Nanobody variants against a Bacteroidota nucleotidyltransferase domain

The surface this nanobody covers consists of a helix rich in acidic residues, a neighbouring beta strand, and the loops and short helical stretch around them. It belongs to a polymerase beta nucleotidyltransferase domain-containing protein from Bacteroidota. All structures and binding outcomes here are computed, and none is measured.

Target sequence: MIHRSLQKYLPQMISLFKKHKVKNAYVFGSAVTGNFNEKSDVDFLVNLNEGLDPVDAGEHLWDLADELEELLNRKIDLLTERSLKNPFFIKELSETKVVIYG

Starting binder: EVQLVESGGGLVQPGGSLRLSCAASGFTFSYSYMSWVRQAPGKGLEWIGRIIIRGKTKYNPSLKSLVTISRDNSKNTLYLQMNSLRAEDTATYYCAKIDDVYYTTIDGLSALDYWGQGTTVTVSS

Structure prediction before any mutation:
Amino acid sequence: MIHRSLQKYLPQMISLFKKHKVKNAYVFGSAVTGNFNEKSDVDFLVNLNEGLDPVDAGEHLWDLADELEELLNRKIDLLTERSLKNPFFIKELSETKVVIYG
Amino acid sequence: EVQLVESGGGLVQPGGSLRLSCAASGFTFSYSYMSWVRQAPGKGLEWIGRIIIRGKTKYNPSLKSLVTISRDNSKNTLYLQMNSLRAEDTATYYCAKIDDVYYTTIDGLSALDYWGQGTTVTVSS
């Protein structure tokens, strides 16, 4: 369950995910673990639709991060599953991440 | 090996303009995200802005009206145009390559994996 202060933005976040070809999206970190406040970053894990040109995919991810920052008025950390290498972090994410789209 | 070499620094009068260059080698510059950062004497690092592959930019809001970042992929060169310079803009200016594993929006300092040695700009009458 993501923090209540973020839940009111879900429809707008979903609109951004659709605009940027997102297949599925998750929130992790403090926004799902309970130590979330006005200064906390919001951590997203995002996968784009398959078959996108890599340069187009990168632009979607940068634009999405910028637009989420503007929407939420917070620092955004955005990762893709493709970028994850550490097996302990991957396991921790799989146990704590919350689906918000897809 | 990745190399970033800044140039174009020097002494400039208040109100003046200056363009810095960053020569890149050892990686495919045209497929890289790039950033400018500065450090005033005795101060911490301050992010200036970034530019992505097709030229879209984002800037530190406090510097947005004073700076323009551009790139010339045919010359493997990143540029920083600075206008209306003030004494507080005196600093060492660095170009840096962004680690494309992370898409961090407000403060890109932690996402930078390679840095130049810097070029010094002094704004003084």

Numbering runs sequentially along each chain, without an antibody scheme. Each design is built on and compared with the baseline, the best binder so far, which at first is the starting sequence.

Design 1 is Arg54Tyr, in CDR2. The arginine lies against target Val55 and Glu59 and forms salt bridges with Asp56 and Glu59. With this edit, the binder is expected to bind much less tightly. No reliable bound structure emerges, but a neutral ring probably cannot replace a positive charge at this acidic end of the helix.

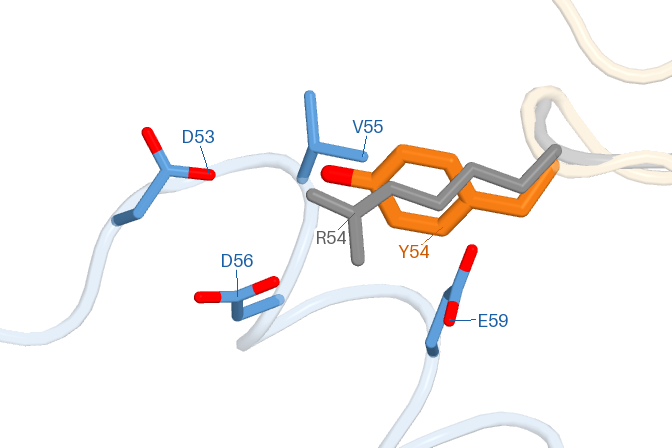
Arg54Tyr overlaid on the baseline pose, with the old side chain gray, the new one orange, and target Asp53, Val55, Asp56 and Glu59 blue. Each close-up shows one of several predicted models, with close polar atoms joined by dashes; only those that persist from model to model count as bonds in the text.

Design 2 is Tyr103Met, in CDR3. The tyrosine sits among target Leu61, Trp62 and Leu78, and its backbone hydrogen-bonds to that of Leu78. The predicted effect on the target is a probable impairment. The variant cannot be placed with confidence. A flexible methionine may fill this hydrophobic patch between helix and strand less well than a flat ring.

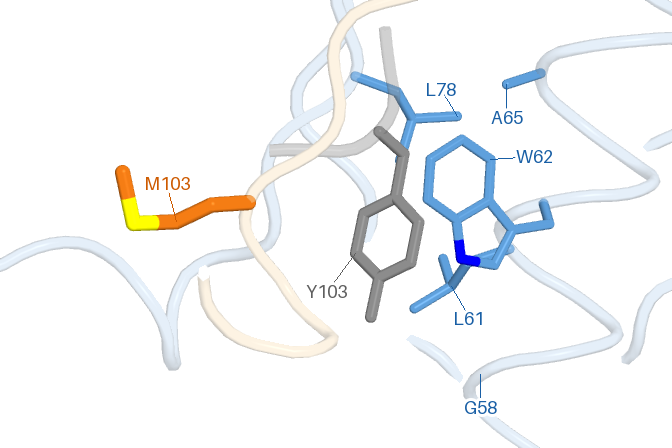
Tyr103Met overlaid on the baseline pose, near target Leu61, Trp62 and Leu78.

Design 3 is Tyr103Phe, which removes the hydroxyl from the same ring beside target Leu61, Trp62 and Leu78. When it is applied, modelled binding should strengthen. Phenylalanine keeps the packing and the backbone bond. Elsewhere, binder Tyr31 reaches target Val55, and binder Lys58 loses its salt bridge to target Asp66. The likely gain is that a polar group no longer sits in nonpolar surroundings. This design becomes the baseline.

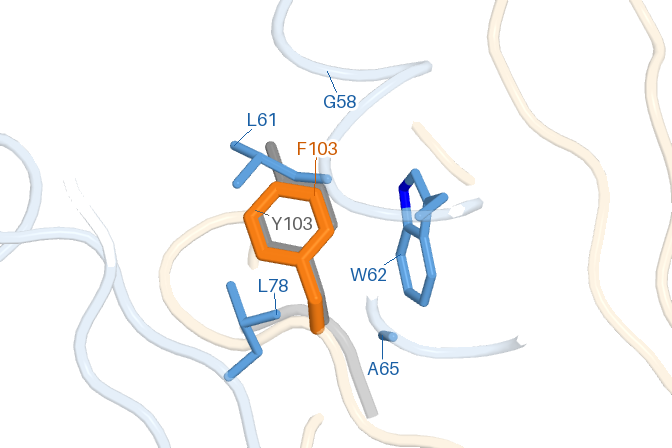
Tyr103Phe among target Gly58, Leu61, Trp62, Ala65 and Leu78.

Design 4 is Thr104Tyr, at a CDR3 residue that hydrogen-bonds to Asp77 on the target strand. With this edit, the binder is expected to bind less tightly. The tyrosine rests against target Trp62 instead, and binder Ile53 leaves target Val55. Neither the new packing nor a restored bridge from binder Lys58 to target Asp66 seems to repay the lost hydrogen bond.

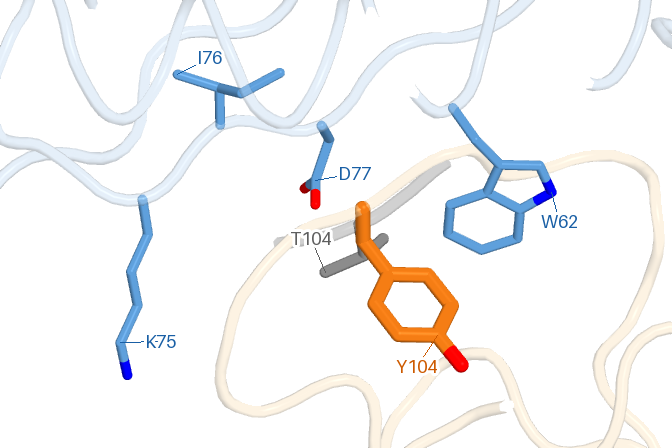
Thr104Tyr with target Trp62, Lys75, Ile76 and Asp77.

Design 5 is Arg54Lys+Phe103Tyr+Thr105Asn. In the baseline, Arg54 pairs with target Asp53, Asp56 and Glu59, and Phe103 occupies the hydrophobic patch. Thr105 touches target Ala65, Glu69 and Ile76 and hydrogen-bonds to the Ile76 backbone. The prediction for the set is a probable large impairment, with no dependable pose. Restoring Tyr103 undoes a favorable edit and presumably contributes, but the three effects cannot be separated.

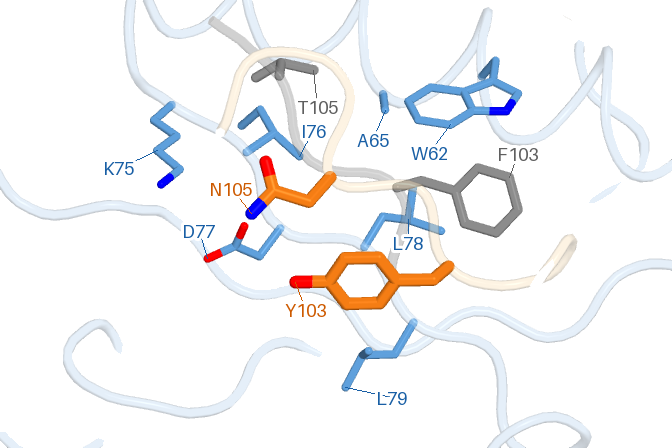
Phe103Tyr and Thr105Asn overlaid on the baseline pose, with target Trp62, Ala65 and Lys75 through Leu79.

Design 6 is Lys58Ser, in CDR2, where the lysine lies along target Asp66 and forms a salt bridge with Glu69. When it is applied, the predicted hold on the target should weaken. Serine only grazes Asp66, and binder Tyr31 loses target Val55. The short, neutral side chain probably lacks the reach and charge to engage these acids.

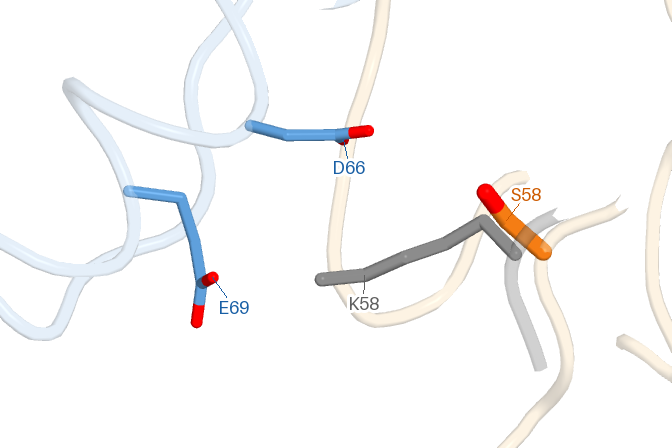
Lys58Ser beside target Asp66 and Glu69.

Design 7 is Tyr33Ala, in CDR1, where the ring leans on target Trp62. With alanine, the binder is expected to bind less tightly. Alanine still touches Trp62, but other contacts shift. Binder Tyr31 and Ile53 gain packing on target Pro54 and Gly58 respectively, while binder Ile52 and Ile106 lose theirs on target Glu59 and Glu69. These mixed changes offer no clear explanation.

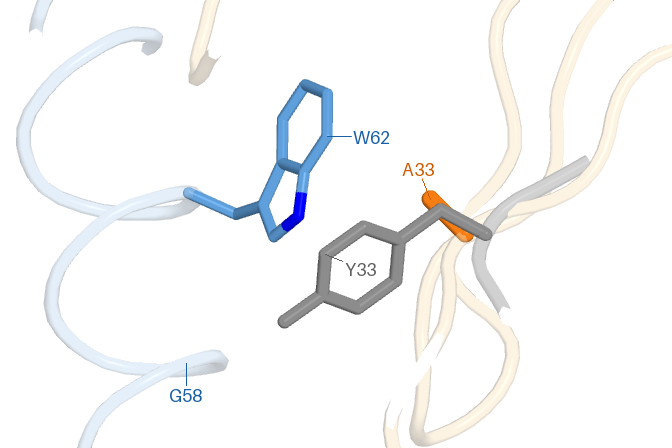
Tyr33Ala beside target Gly58 and Trp62.

Design 8 is Arg50Tyr. This CDR2 arginine rests on target Trp62 and pairs with Asp66. Its computed effect on the target is a probable severe impairment. The binder's position becomes uncertain, so the cause is a guess: tyrosine removes a charge facing the acidic helix, and its rigid ring may fit poorly beside Trp62.

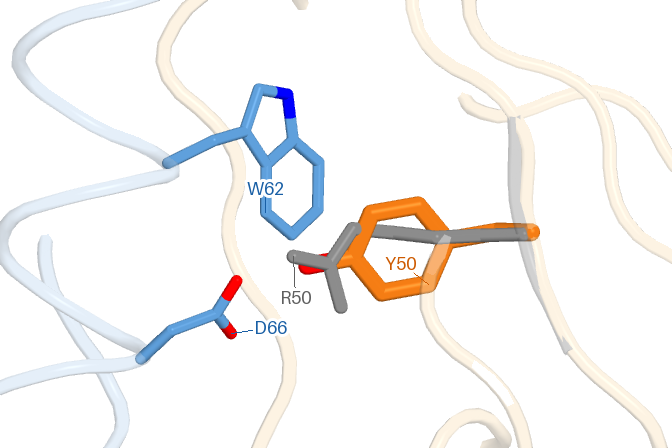
Arg50Tyr overlaid on the baseline pose, with target Trp62 and Asp66.

Design 9 is Lys58Thr+Phe103Met+Thr105Gln. The old residues respectively pair with target Glu69, fill the patch around target Trp62, and bond to the backbone of target Ile76. When these edits are applied, modelled binding should weaken sharply. No trustworthy complex results. Replacing Lys58 and placing methionine at 103 are each unfavorable in earlier designs, so both may contribute, while the glutamine's share is unknown.

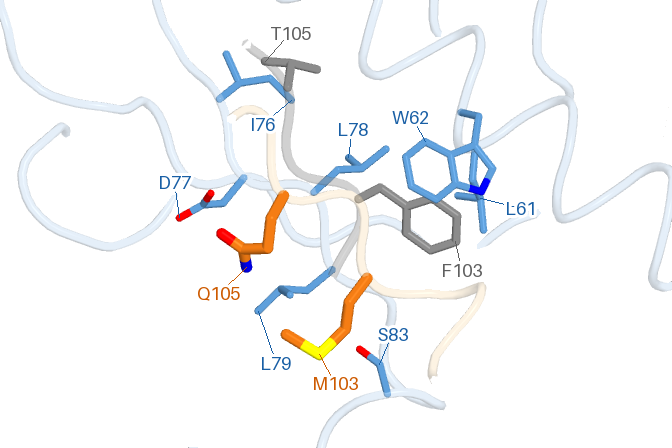
Phe103Met and Thr105Gln with target Leu61, Trp62, Ile76 through Leu79, and Ser83.

Design 10 is Ile52Arg+Val101Gly+Ile106His. In CDR2, Ile52 touches target Glu59 and Trp62. In CDR3, Val101 touches target Ser83, and Ile106 meets target Glu69 and Lys75. With these edits, the binder is expected to bind much more tightly. Arg52 stays on Trp62 and forms salt bridges with target Glu59, Asp63 and Asp66, as binder Arg54, Lys56 and Arg50 give up their bridges to those acids. The Gly101 backbone hydrogen-bonds to target Thr80 and Ser83, perhaps because the loop can approach more closely without a side chain. His106 bonds to target Asp41 and stays against Lys75, and binder Tyr102 gains a bond to target Asp77. Together these gains appear to outweigh binder Lys58 now sitting near the like charge of Lys75, though no single edit can take the credit. All three enter the baseline.

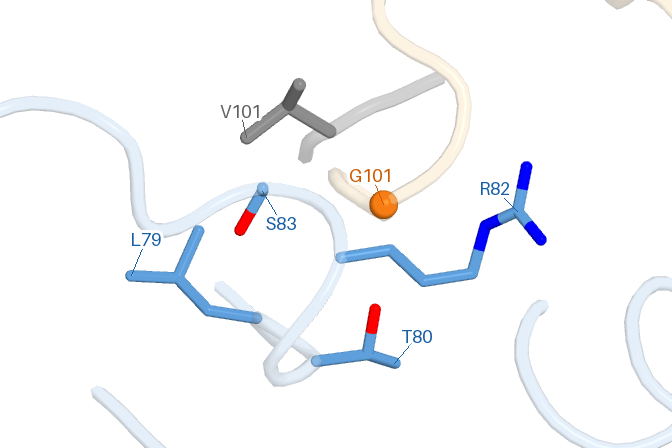
Val101Gly with target Leu79, Thr80, Arg82 and Ser83.

Design 11 is Arg52Asn, replacing the arginine that spans target Glu59, Trp62, Asp63 and Asp66. The prediction is a probable large impairment. Asparagine makes only a hydrogen bond to Glu59. Binder Arg50, Lys56 and Lys58 pick up bridges to the other acids, yet apparently cannot substitute for a long, positive side chain that also covers Trp62.

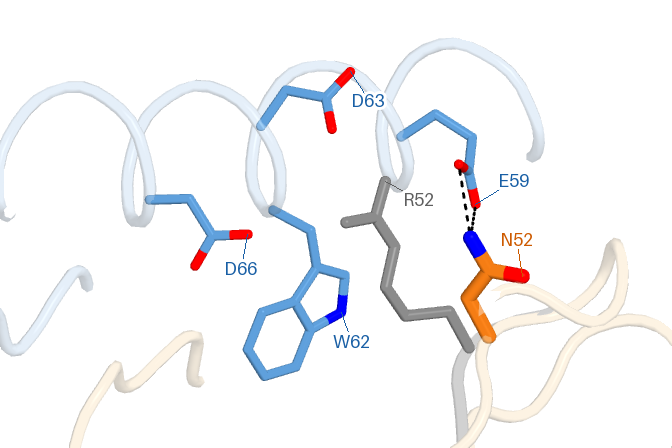
Arg52Asn facing target Glu59, Trp62, Asp63 and Asp66.

Design 12 is Asp100Gln+Gly101Gln+Thr105Lys, all in CDR3. Asp100 pairs with target Arg82, Gly101 bonds to target Thr80 and Ser83, and Thr105 bonds to target Glu69, Lys75 and Ile76. When the set is applied, predicted binding should weaken greatly. Gln100 finds no lasting partner, Gln101 just brushes target Ser83 and Lys85, and Lys105 scarcely reaches target Asp77, which binder Tyr102 also releases. The longer side chains probably disrupt the loop's close fit along the strand, with individual blame unresolved.

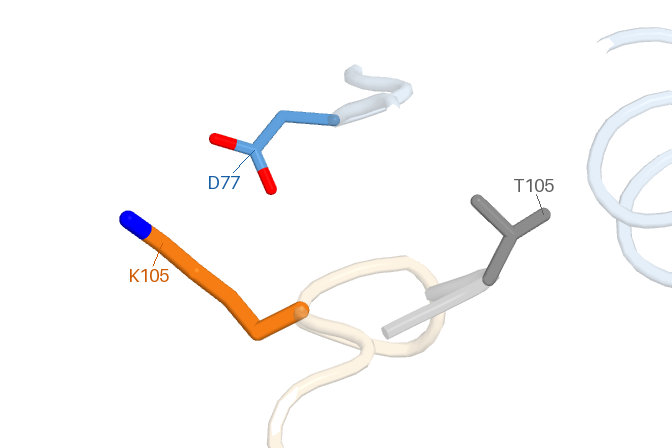
Thr105Lys near target Asp77, with the baseline binder overlaid on the new pose.

Design 13 is Tyr33Arg. The tyrosine now lies against target Gly58 and Trp62. With arginine, the binder is expected to bind less tightly. The Trp62 contact survives, but Gly58 is lost, as is the backbone bond between binder Gly101 and target Thr80. The added charge finds no salt bridge and may disturb the seating of CDR3.

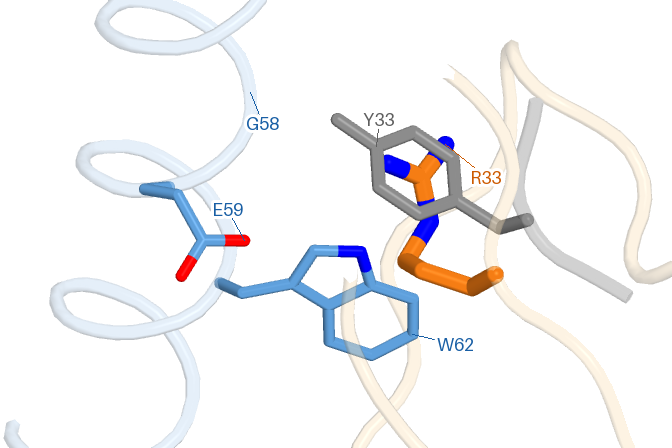
Tyr33Arg with target Gly58, Glu59 and Trp62.

Design 14 is Ile53Ala, at a CDR2 residue that rests on target Val55. The computed effect on the target is a probable large improvement. Alanine only skims target Val55 and Glu59, while over in CDR3, binder Asp99 gains contact with target Ser83 and a salt bridge to Lys85. Less bulk may let the whole binder settle better, although the local contacts do not explain so large a gain. The edit joins the baseline.

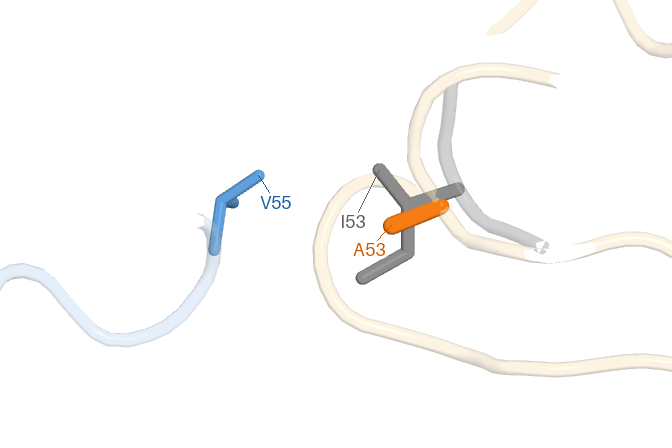
Ile53Ala beside target Val55.

Design 15 is Tyr33Ala again, on a baseline where the tyrosine touches only target Trp62. When it is applied, modelled binding should persist about unchanged. Alanine keeps that contact, while binder Asp99 loses its bridge to target Lys85. The contrast with design 7 suggests that the ring matters less once the surrounding interface has changed. The baseline keeps Tyr33.

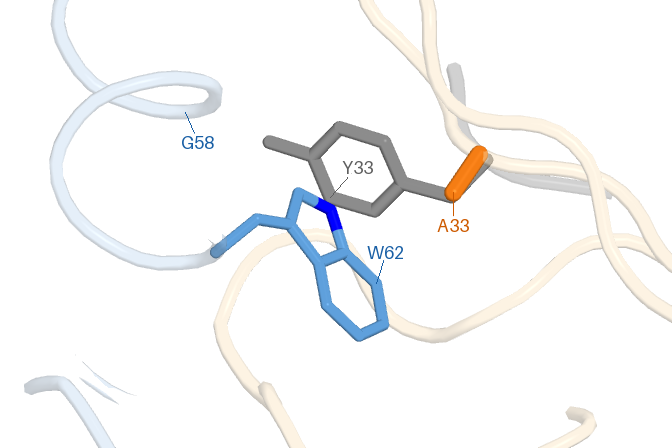
Tyr33Ala with target Gly58 and Trp62.

Design 16 is Thr104Ile. The threonine hydrogen-bonds to target Asp77 and the backbone of Ile76. With isoleucine, the binder is expected to bind far less tightly. The new side chain touches Asp77 but makes neither bond, and binder Asp99 loses target Ser83 and Lys85. Both side chains are beta-branched, so the likely need is a hydroxyl close to the backbone, which tyrosine in design 4 also lacks.

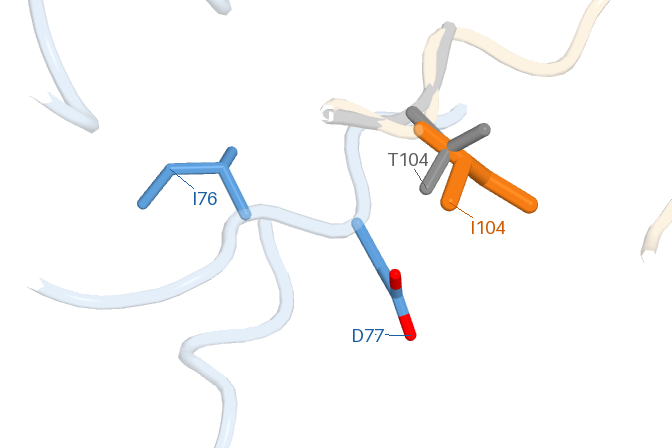
Thr104Ile against target Ile76 and Asp77.

Design 17 is Arg52Thr, at the arginine that covers target Trp62 and pairs with Glu59, Asp63 and Asp66. The predicted effect is a probable impairment. Threonine bonds to Glu59 and stays on Trp62, while binder Lys56 and Lys58 take over the other acids. The lost charge is the likely cost. Retained packing may explain a milder drop than with asparagine, though the baselines differ.

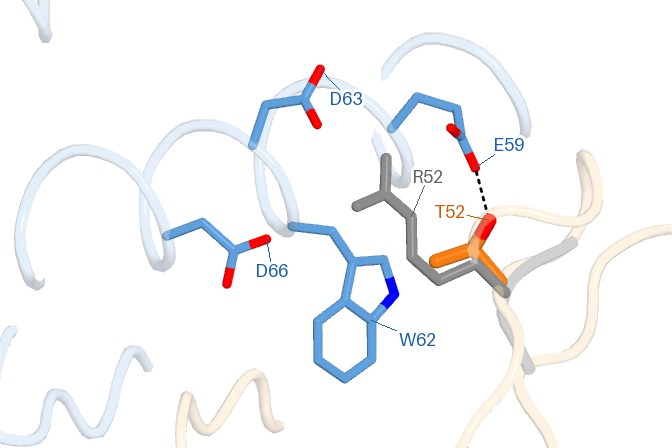
Arg52Thr facing target Glu59, Trp62, Asp63 and Asp66.

The best overall is design 14, which carries Ile52Arg+Ile53Ala+Val101Gly+Tyr103Phe+Ile106His. It is predicted to bind far better than the start, and its interface is modelled with confidence.

Final binder: EVQLVESGGGLVQPGGSLRLSCAASGFTFSYSYMSWVRQAPGKGLEWIGRIRARGKTKYNPSLKSLVTISRDNSKNTLYLQMNSLRAEDTATYYCAKIDDGYFTTHDGLSALDYWGQGTTVTVSS

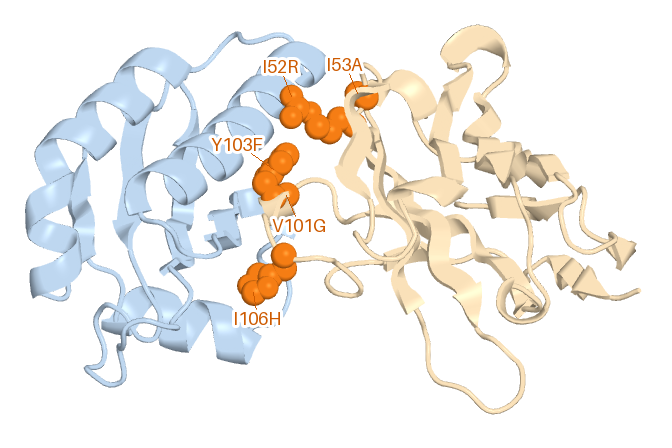
The whole final complex, with the target pale blue, the binder pale orange, and side chains that differ from the start as orange spheres.

Against the target's acidic helix, the predictions favor long, positive side chains in CDR2. Binder Arg52 is the clearest case, reaching target Glu59, Asp63 and Asp66 while lying on Trp62. Arginine is also strongly preferred to tyrosine at binder positions 50 and 54, and lysine to serine at 58 on an earlier baseline. Binder position 53 does better with a small alanine than with isoleucine.

Along the target strand, the predictions favor a close-fitting CDR3, with a nonpolar aromatic ring at binder position 103 for target Leu61, Trp62 and Leu78, and a small hydroxyl-bearing residue at 104 for target Ile76 and Asp77. Binder Gly101, Thr105 and His106 supply further hydrogen bonds, though their support comes only from combined edits. The changes to avoid are neutralizing the CDR2 arginines, putting methionine at 103, enlarging 104, and lengthening the side chains at 100, 101 and 105 together. Positive charge seems to help only where it meets an acid: arginine is disfavored at binder position 33, where tyrosine is never bettered.